Antibody Fv variants against a DUF1883 domain-containing protein

The target is a DUF1883 domain-containing protein from Myxococcota.

Target sequence: MSDSVFKIECGPLSSVVVEMIGSAANVLVVDWNNLQNYRRGGTVRHLGGFYKQSPAVFRPGAGDWYVIVNSTGRTRASVSVRG

Starting heavy (HC) and light (LC) variable domains, each numbered sequentially: VH: DVQLQESGPSLVKPSQTLSLTCSVTGDSVSSNEWSWIRKFPGNRLEYMGFVFQGGSTGYNPSLKSRISITRDTSKNQYYLDLNSVTTEDTATYYCANQDYDYWGQGTLVTVSA VL: DIVLTQSPATLSVTPGNSVSLSCRASQSVGELLHWYQQKSHESPRLLIKYASQSVSGIPSRFSGSGSGTDFTLSINSVETEDFGMYFCQQIYSSSITFGGGTKLEIK

Predicted complex (target, then binder):
């Protein structure tokens, strides 16, 4: 089981596109505080969930966001911001 | 059994780029989050930034215009570049993992003409 | 930035006695606060994470408490190897900051 974390910056209308190759994965989009809650095993407010198919697409709003990709297998992920 | 070790010059001239290497053993540099921290004379600690597992970075806003943190997975190393240094950048520089339980021994960098 | 104020700046203690070190934040940081020890010529050593969680390999005489703005590191029965600097760190903000430190020294 592995985590990959990506920092991204979004505008108000930006889309976050997570492309994955390999195993299915959990894809969560969180703010900084919820990234820390994730790391310590606390309650996490997030977008996303479990994805078997690529891409996963989100519109979190303006700000700094963190994408967590968690997989039990081998998953290679790339994260981009559109708009 | 994770070990971190800083290396690089101990003396840098003002206006130059300070470049440091952290060599990692016992873990893959791409499997963890890695940070740079510095301690100024007078025991003030400053968090500089880190590189996430995915390769993106987060920087201290006071340094954002001057700092770059990068990785080389083939050498299992990550790097600090700090541009346009002044004597106020004189400090002991540490590399550390994100969980803060593994630190390098520190390397003193003096910025002096 | 979130300012962490540590007090006292210096604390003199006879080995065997217990002490408490204070860290106060300029705004609430929840439980997102860590404590470090740094002895002369050594790197910082994580003692307590997330205000009160133990760290593997750290003696049980170290404990942490508090949340929000007021935090305490307690050292029960100080040993001679405990003398040195102690720092708190908040990770509540992505602009991570440290306290100014408390020097623990032999009385």

All structures and binding outcomes here are computed predictions, not measurements.

Mutant 1. With LC Glu31→Asp/Ser94→Glu, the Fv is predicted to bind better than the starting design. LC Asp31 keeps the salt bridge to target Arg40. LC Ser94 only packed against target Trp32, whereas glutamate also forms a salt bridge with target Lys7 and a hydrogen bond to Tyr66. These additions plausibly outweigh the nearby negative charge of target Asp64, although the swaps are not tested separately. This mutant becomes the current lead.

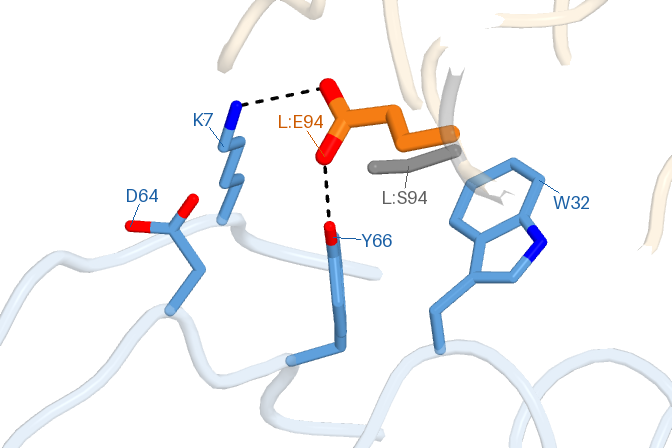
LC Ser94→Glu with target Lys7, Trp32, Asp64 and Tyr66, showing the old side chain in gray, the new in orange and target residues in blue. Here and below, any dashes link polar atoms that lie close in one sampled model; the text counts only contacts that most of the models share.

Mutant 2. The next change is HC Gly54→Asp/LC Tyr50→Trp, and the predicted outcome is a steep decline in binding. HC Gly54, in CDR-H2, makes a backbone-to-backbone hydrogen bond with Val5 on a target strand. Aspartate loses it and rests against target Phe6 instead. LC Trp50 lies against target Arg40 as tyrosine did, so the lost bond is the more visible suspect. The current lead stays.

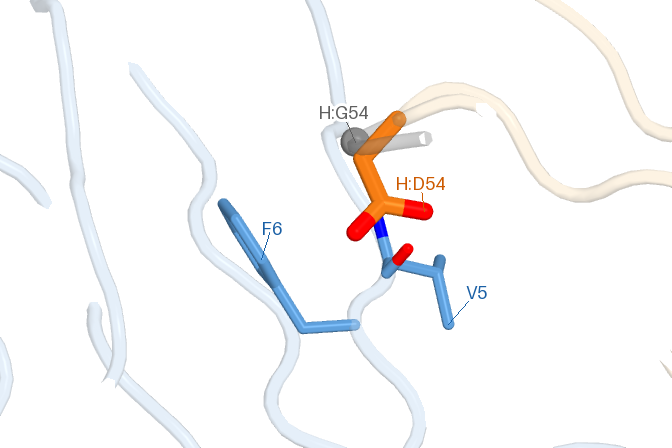
HC Gly54→Asp with target Val5 and Phe6.

Mutant 3. Placed in the current lead, HC Phe52→Leu/Gln53→Glu shifts predicted binding favorably. HC Leu52 keeps the packing on target Val5, Lys7 and Tyr66, trading Leu35 for Phe6. HC Gln53 merely lay against target Ser4, while glutamate packs on Val5 and forms a salt bridge with Arg39. The added charge pairing is a likely contributor, and both swaps are carried forward.

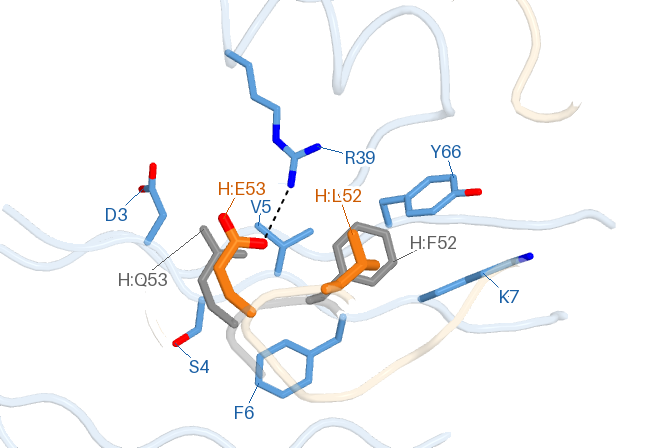
HC Phe52→Leu/Gln53→Glu with target Asp3, Ser4, Val5, Phe6, Lys7, Arg39 and Tyr66.

Mutant 4. For HC Phe50→Trp/Gly54→Ile, the modelled interface binds far worse. The larger ring at HC 50 extends from target Trp32 to Lys7 and Tyr66, but HC Leu52 loses its own contact with Lys7. HC Ile54 gives up the backbone bond to target Val5, and HC Glu53 no longer pairs with target Arg39. The extra bulk seems to unsettle CDR-H2, and neither swap is kept.

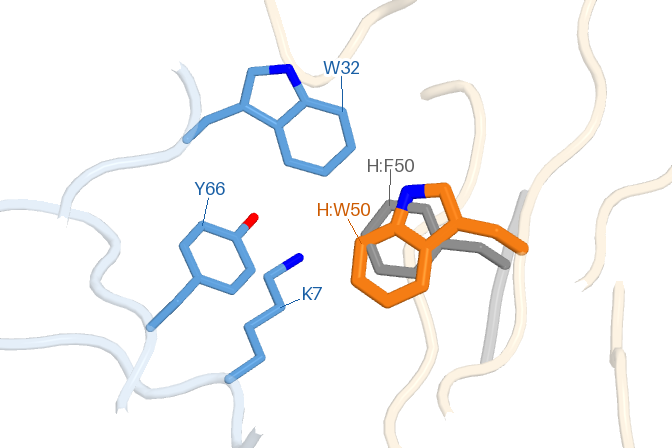
HC Phe50→Trp with target Lys7, Trp32 and Tyr66.

Mutant 5. HC Glu33→Met/LC Leu32→Phe brings a predicted improvement in binding. In CDR-L1, LC Phe32 covers target Asn33 as well as Gln36, giving these helical residues a broad, flat partner. HC Met33 gives up a salt bridge to target Arg39 and only grazes that residue and Trp32. The loss may be affordable because HC Glu53 already pairs with the same arginine. The mutant takes over as the current lead.

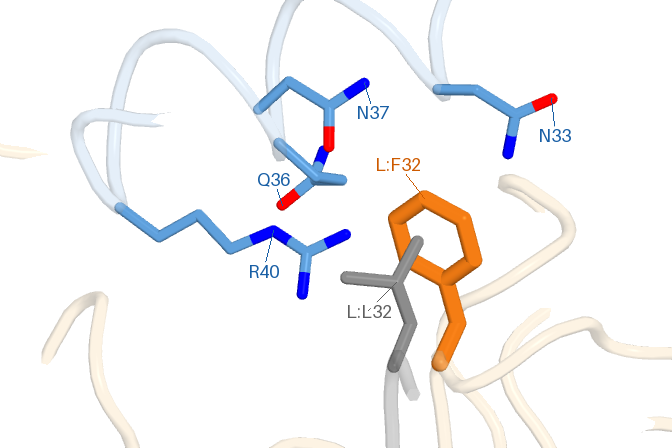
LC Leu32→Phe with target Asn33, Gln36, Asn37 and Arg40.

Mutant 6. LC Glu94→Phe/Ile96→Asp shifts predicted binding sharply for the worse. The complex cannot be modelled with confidence, so the new contacts are unknown. Phenylalanine cannot reproduce the polar bonds of LC Glu94 to target Lys7 and Tyr66, and aspartate puts a charge where LC Ile96 offered a hydrophobic surface to target Trp32. Either could be costly, and both are dropped.

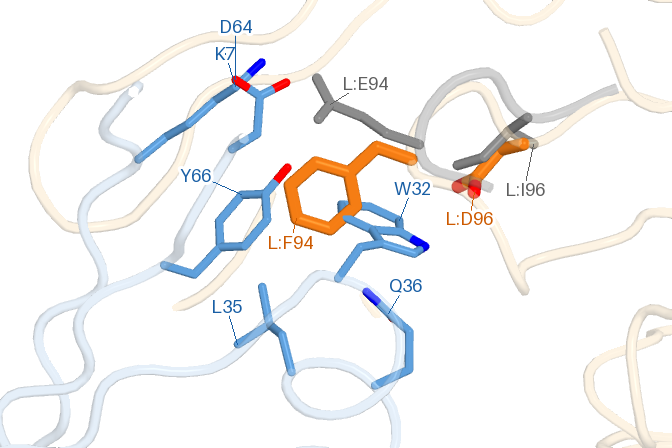
LC Glu94→Phe/Ile96→Asp laid onto the earlier design's pose, with target Lys7, Trp32, Leu35, Gln36, Asp64 and Tyr66.

Mutant 7. The HC Phe50→Ile/Ser56→Gln variant is expected to bind much more weakly. HC Gln56 preserves serine's packing on target Phe6 and Lys7 and its hydrogen bond to the Lys7 backbone. HC Ile50, however, makes no lasting contact, perhaps being too short to reach target Trp32. Target Arg39 also loses its bonds to HC Glu53 and HC Gln98, pairing with HC Asp99 instead. The current lead stands.

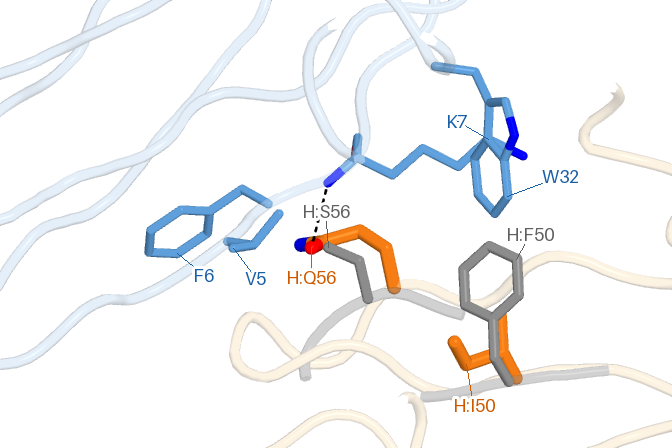
HC Phe50→Ile/Ser56→Gln with target Val5, Phe6, Lys7 and Trp32.

Mutant 8. With HC Gly58→Ser/LC Tyr50→Ile, the computed result is a large drop in binding. HC 58 only brushes target Lys7 before and after. LC Ile50 still packs on target Arg40, now joined by LC Phe32. An aromatic face may suit the flat guanidinium group better than a branched chain does, but the contacts do not explain a loss this large. The swaps are discarded.

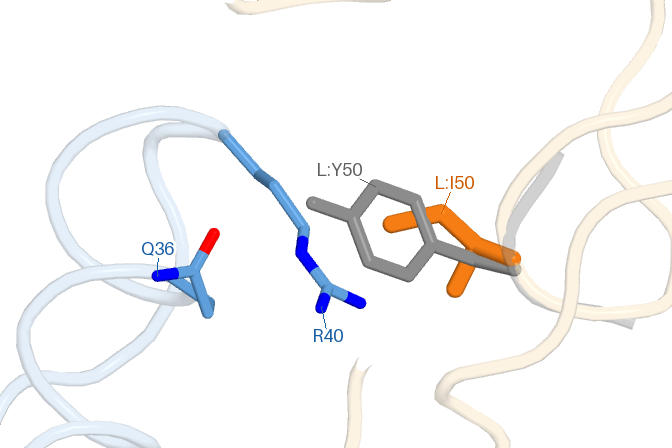
LC Tyr50→Ile with target Gln36 and Arg40.

Mutant 9. Introducing HC Glu53→Met/LC Tyr50→Gln moves predicted binding strongly in the unfavorable direction. No reliable binding arrangement emerges, so only the old contacts offer clues. Methionine lacks the charge that paired HC Glu53 with target Arg39, and glutamine lacks the ring that LC Tyr50 laid against target Arg40. Weakening the hold on both arginines together may be the cause. The current lead is retained.

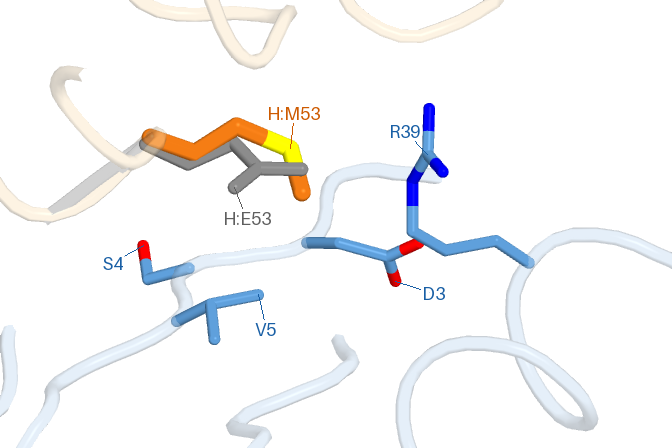
HC Glu53→Met with target Asp3, Ser4, Val5 and Arg39.

Mutant 10. For HC Phe50→Met/LC Phe32→Tyr, predicted binding is about the same. HC Met50 still packs on target Trp32, suggesting that a long, flexible hydrophobic chain can stand in for the ring. LC Tyr32 keeps the contacts with target Asn33 and Gln36 and adds a hydrogen bond to Asn37. The swaps may each be neutral or may offset one another, and the current lead is unchanged.

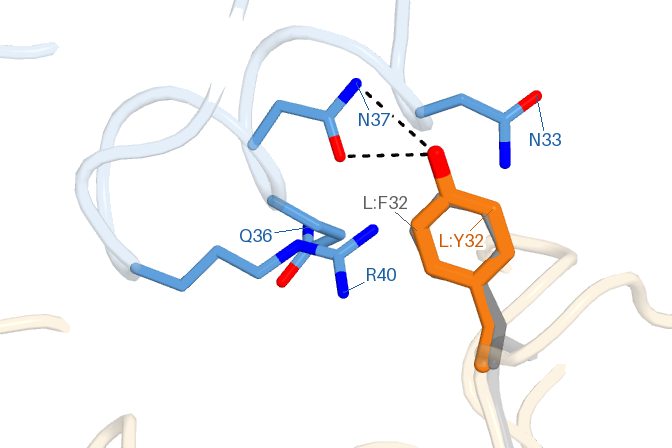
LC Phe32→Tyr with target Asn33, Gln36, Asn37 and Arg40.

Mutant 11. The binder receives HC Gly54→Val/Gln98→Trp, and predicted binding declines. HC Val54 packs along target Ser4, Val5 and Phe6 but loses the backbone bond. In CDR-H3, HC Trp98 abandons glutamine's hydrogen bond and packing with target Arg39, instead touching Trp32 and bonding to Gln36. The new contacts apparently fail to repay the old ones, so the mutant is set aside.

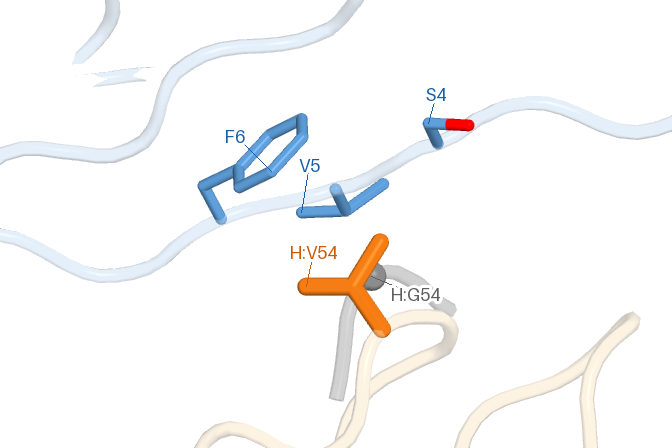
HC Gly54→Val with target Ser4, Val5 and Phe6.

Mutant 12. In the current lead, HC Ser56→Pro/LC Ser93→Asp produces a large unfavorable shift in modelled binding. Proline still lies against target Phe6 and Lys7, but it has no hydroxyl or backbone NH to donate, and the hydrogen bond to the Lys7 backbone disappears. LC 93 makes only glancing contact with target Trp32 either way, which points toward the proline without proving it responsible. Neither swap is adopted.

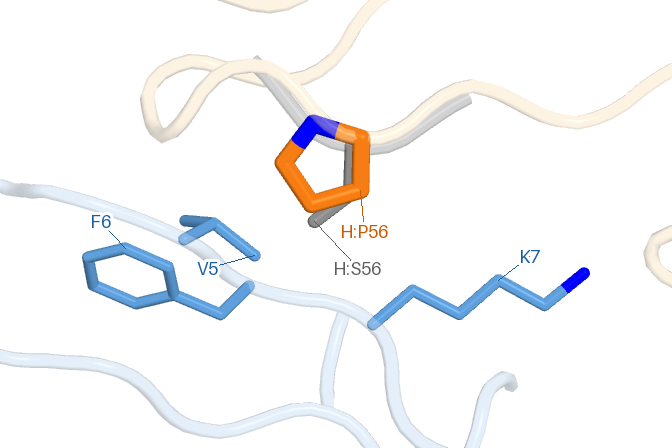
HC Ser56→Pro with target Val5, Phe6 and Lys7.

Mutant 13. The HC Leu52→Glu/LC Tyr92→Phe variant is predicted to bind far worse. LC Phe92 preserves both the packing and the backbone hydrogen bond with target Asn33. HC Glu52 gains a salt bridge to target Arg39 and still touches Tyr66, but leaves Val5 and Lys7. Nonpolar packing against that strand appears more valuable here than further charge pairing. The current lead remains.

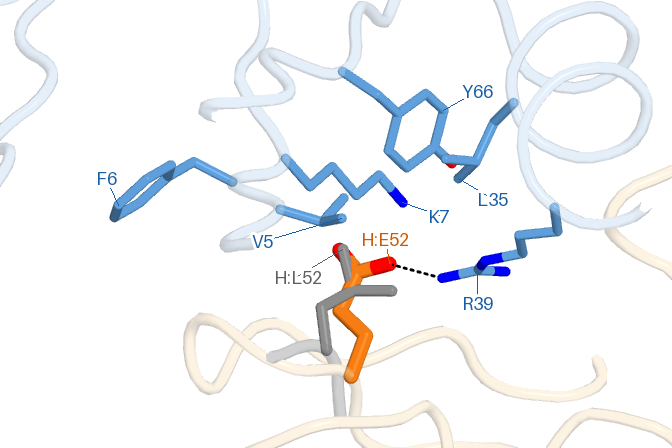
HC Leu52→Glu with target Val5, Phe6, Lys7, Leu35, Arg39 and Tyr66.

Mutant 14. The swaps are HC Gly55→Thr/LC Glu94→Asp, and the expected outcome is a marked fall in binding. LC Asp94 keeps all of glutamate's contacts. HC Gly55 only skimmed target Val5 and threonine makes no stable contact, yet its neighbors shift. The backbone bond to target Val5 passes from HC Gly54 to HC Glu53, which loses its salt bridge, and HC Leu52 leaves target Lys7. Glycine may be needed for the loop's shape. Both swaps are left behind.

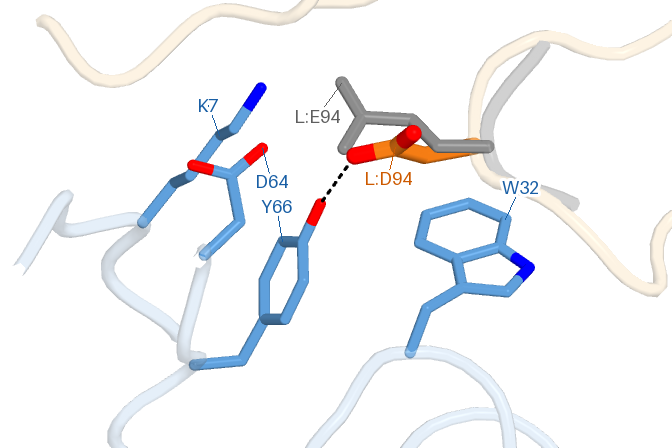
LC Glu94→Asp with target Lys7, Trp32, Asp64 and Tyr66.

Mutant 15. LC Tyr50→Ala/Ile91→Leu shifts predicted binding unfavorably. LC Ala50 hardly reaches target Arg40, although LC Phe32 now packs there. LC Leu91 retains the backbone hydrogen bond to target Trp32 but loses isoleucine's contact with Gln36. Both swaps thin the packing against the target helix, which probably accounts for the decline. The current lead is kept.

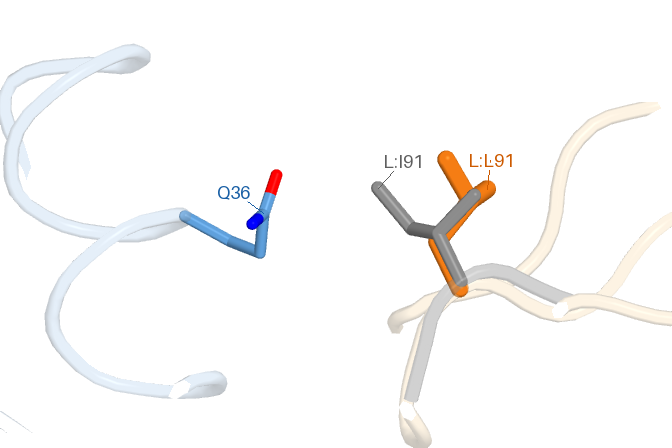
LC Ile91→Leu with target Gln36.

Mutant 16. With HC Gly54→Pro/Gly58→Asn, the modelled interface binds much worse. HC Asn58, like glycine, scarcely meets target Lys7. HC Pro54 rests on target Phe6 without the backbone bond to Val5, and HC Glu53 loses target Ser4 and Arg39. Every replacement of HC Gly54 breaks this backbone bond, suggesting that the strand pairing relies on glycine's small size or flexibility. The swaps go no further.

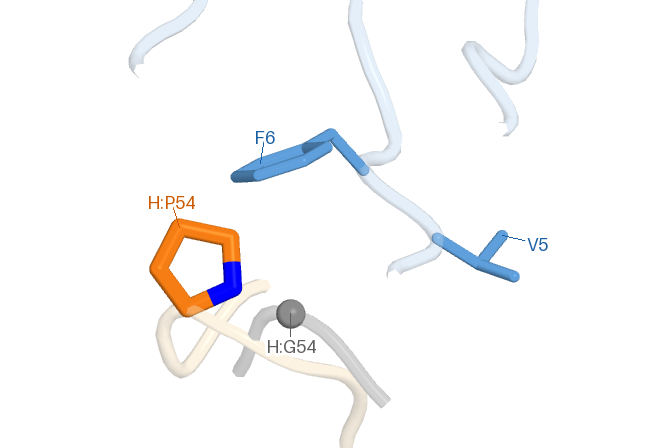
HC Gly54→Pro with target Val5 and Phe6.

Mutant 17. HC Leu52→Tyr/LC Phe32→Thr leads to a large predicted decline in binding. HC Tyr52 keeps target Val5 and Tyr66 and reaches Trp32 and Arg39, but loses Lys7, as glutamate did. LC Thr32 only brushes target Asn33 and Arg40, giving up the ring's packing on Asn33 and Gln36. Either loss could matter, and the current lead stays in place.

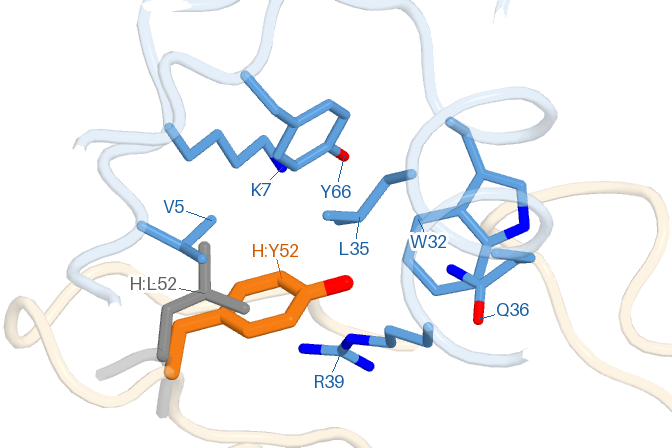
HC Leu52→Tyr with target Val5, Lys7, Trp32, Leu35, Gln36, Arg39 and Tyr66.

The best design overall is mutant 5, which carries HC Glu33→Met/Phe52→Leu/Gln53→Glu and LC Glu31→Asp/Leu32→Phe/Ser94→Glu. Its interface is confidently modelled, and it is predicted to bind far better than the starting Fv.

Final sequence: VH: DVQLQESGPSLVKPSQTLSLTCSVTGDSVSSNMWSWIRKFPGNRLEYMGFVLEGGSTGYNPSLKSRISITRDTSKNQYYLDLNSVTTEDTATYYCANQDYDYWGQGTLVTVSA VL: DIVLTQSPATLSVTPGNSVSLSCRASQSVGDFLHWYQQKSHESPRLLIKYASQSVSGIPSRFSGSGSGTDFTLSINSVETEDFGMYFCQQIYSESITFGGGTKLEIK

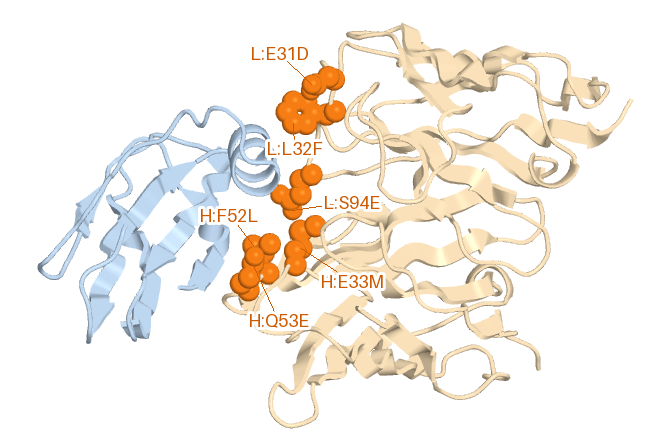
The final complex, with the target in pale blue, the binder in pale orange and side chains that differ from the start as orange spheres.

Since swaps always come in pairs, the preferences at single positions are inferences. Along the target strand from Ser4 to Lys7, the predictions favor a close-fitting CDR-H2: leucine at HC 52, glycine at HC 54 for the backbone bond to Val5, glycine at HC 55, and a hydrogen-bond donor such as serine at HC 56.

For the target's basic residues, they favor acidic partners: LC Glu94 for Lys7, HC Glu53 for Arg39 and LC Asp31 for Arg40. HC Gln98 supports the hold on Arg39, and LC Tyr50 that on Arg40. On the target helix, the predictions favor hydrophobic packing on Trp32 from HC Phe50 (or possibly methionine) and LC Ile96, an aromatic ring at LC 32 over Asn33 and Gln36, and intact backbone bonds from LC Ile91 and LC Tyr92.

The models argue against replacing the CDR-H2 glycines or LC Tyr50, putting proline at HC 56, placing charge at HC 52 or LC 96, and accepting new contacts at the expense of the existing strand pairing.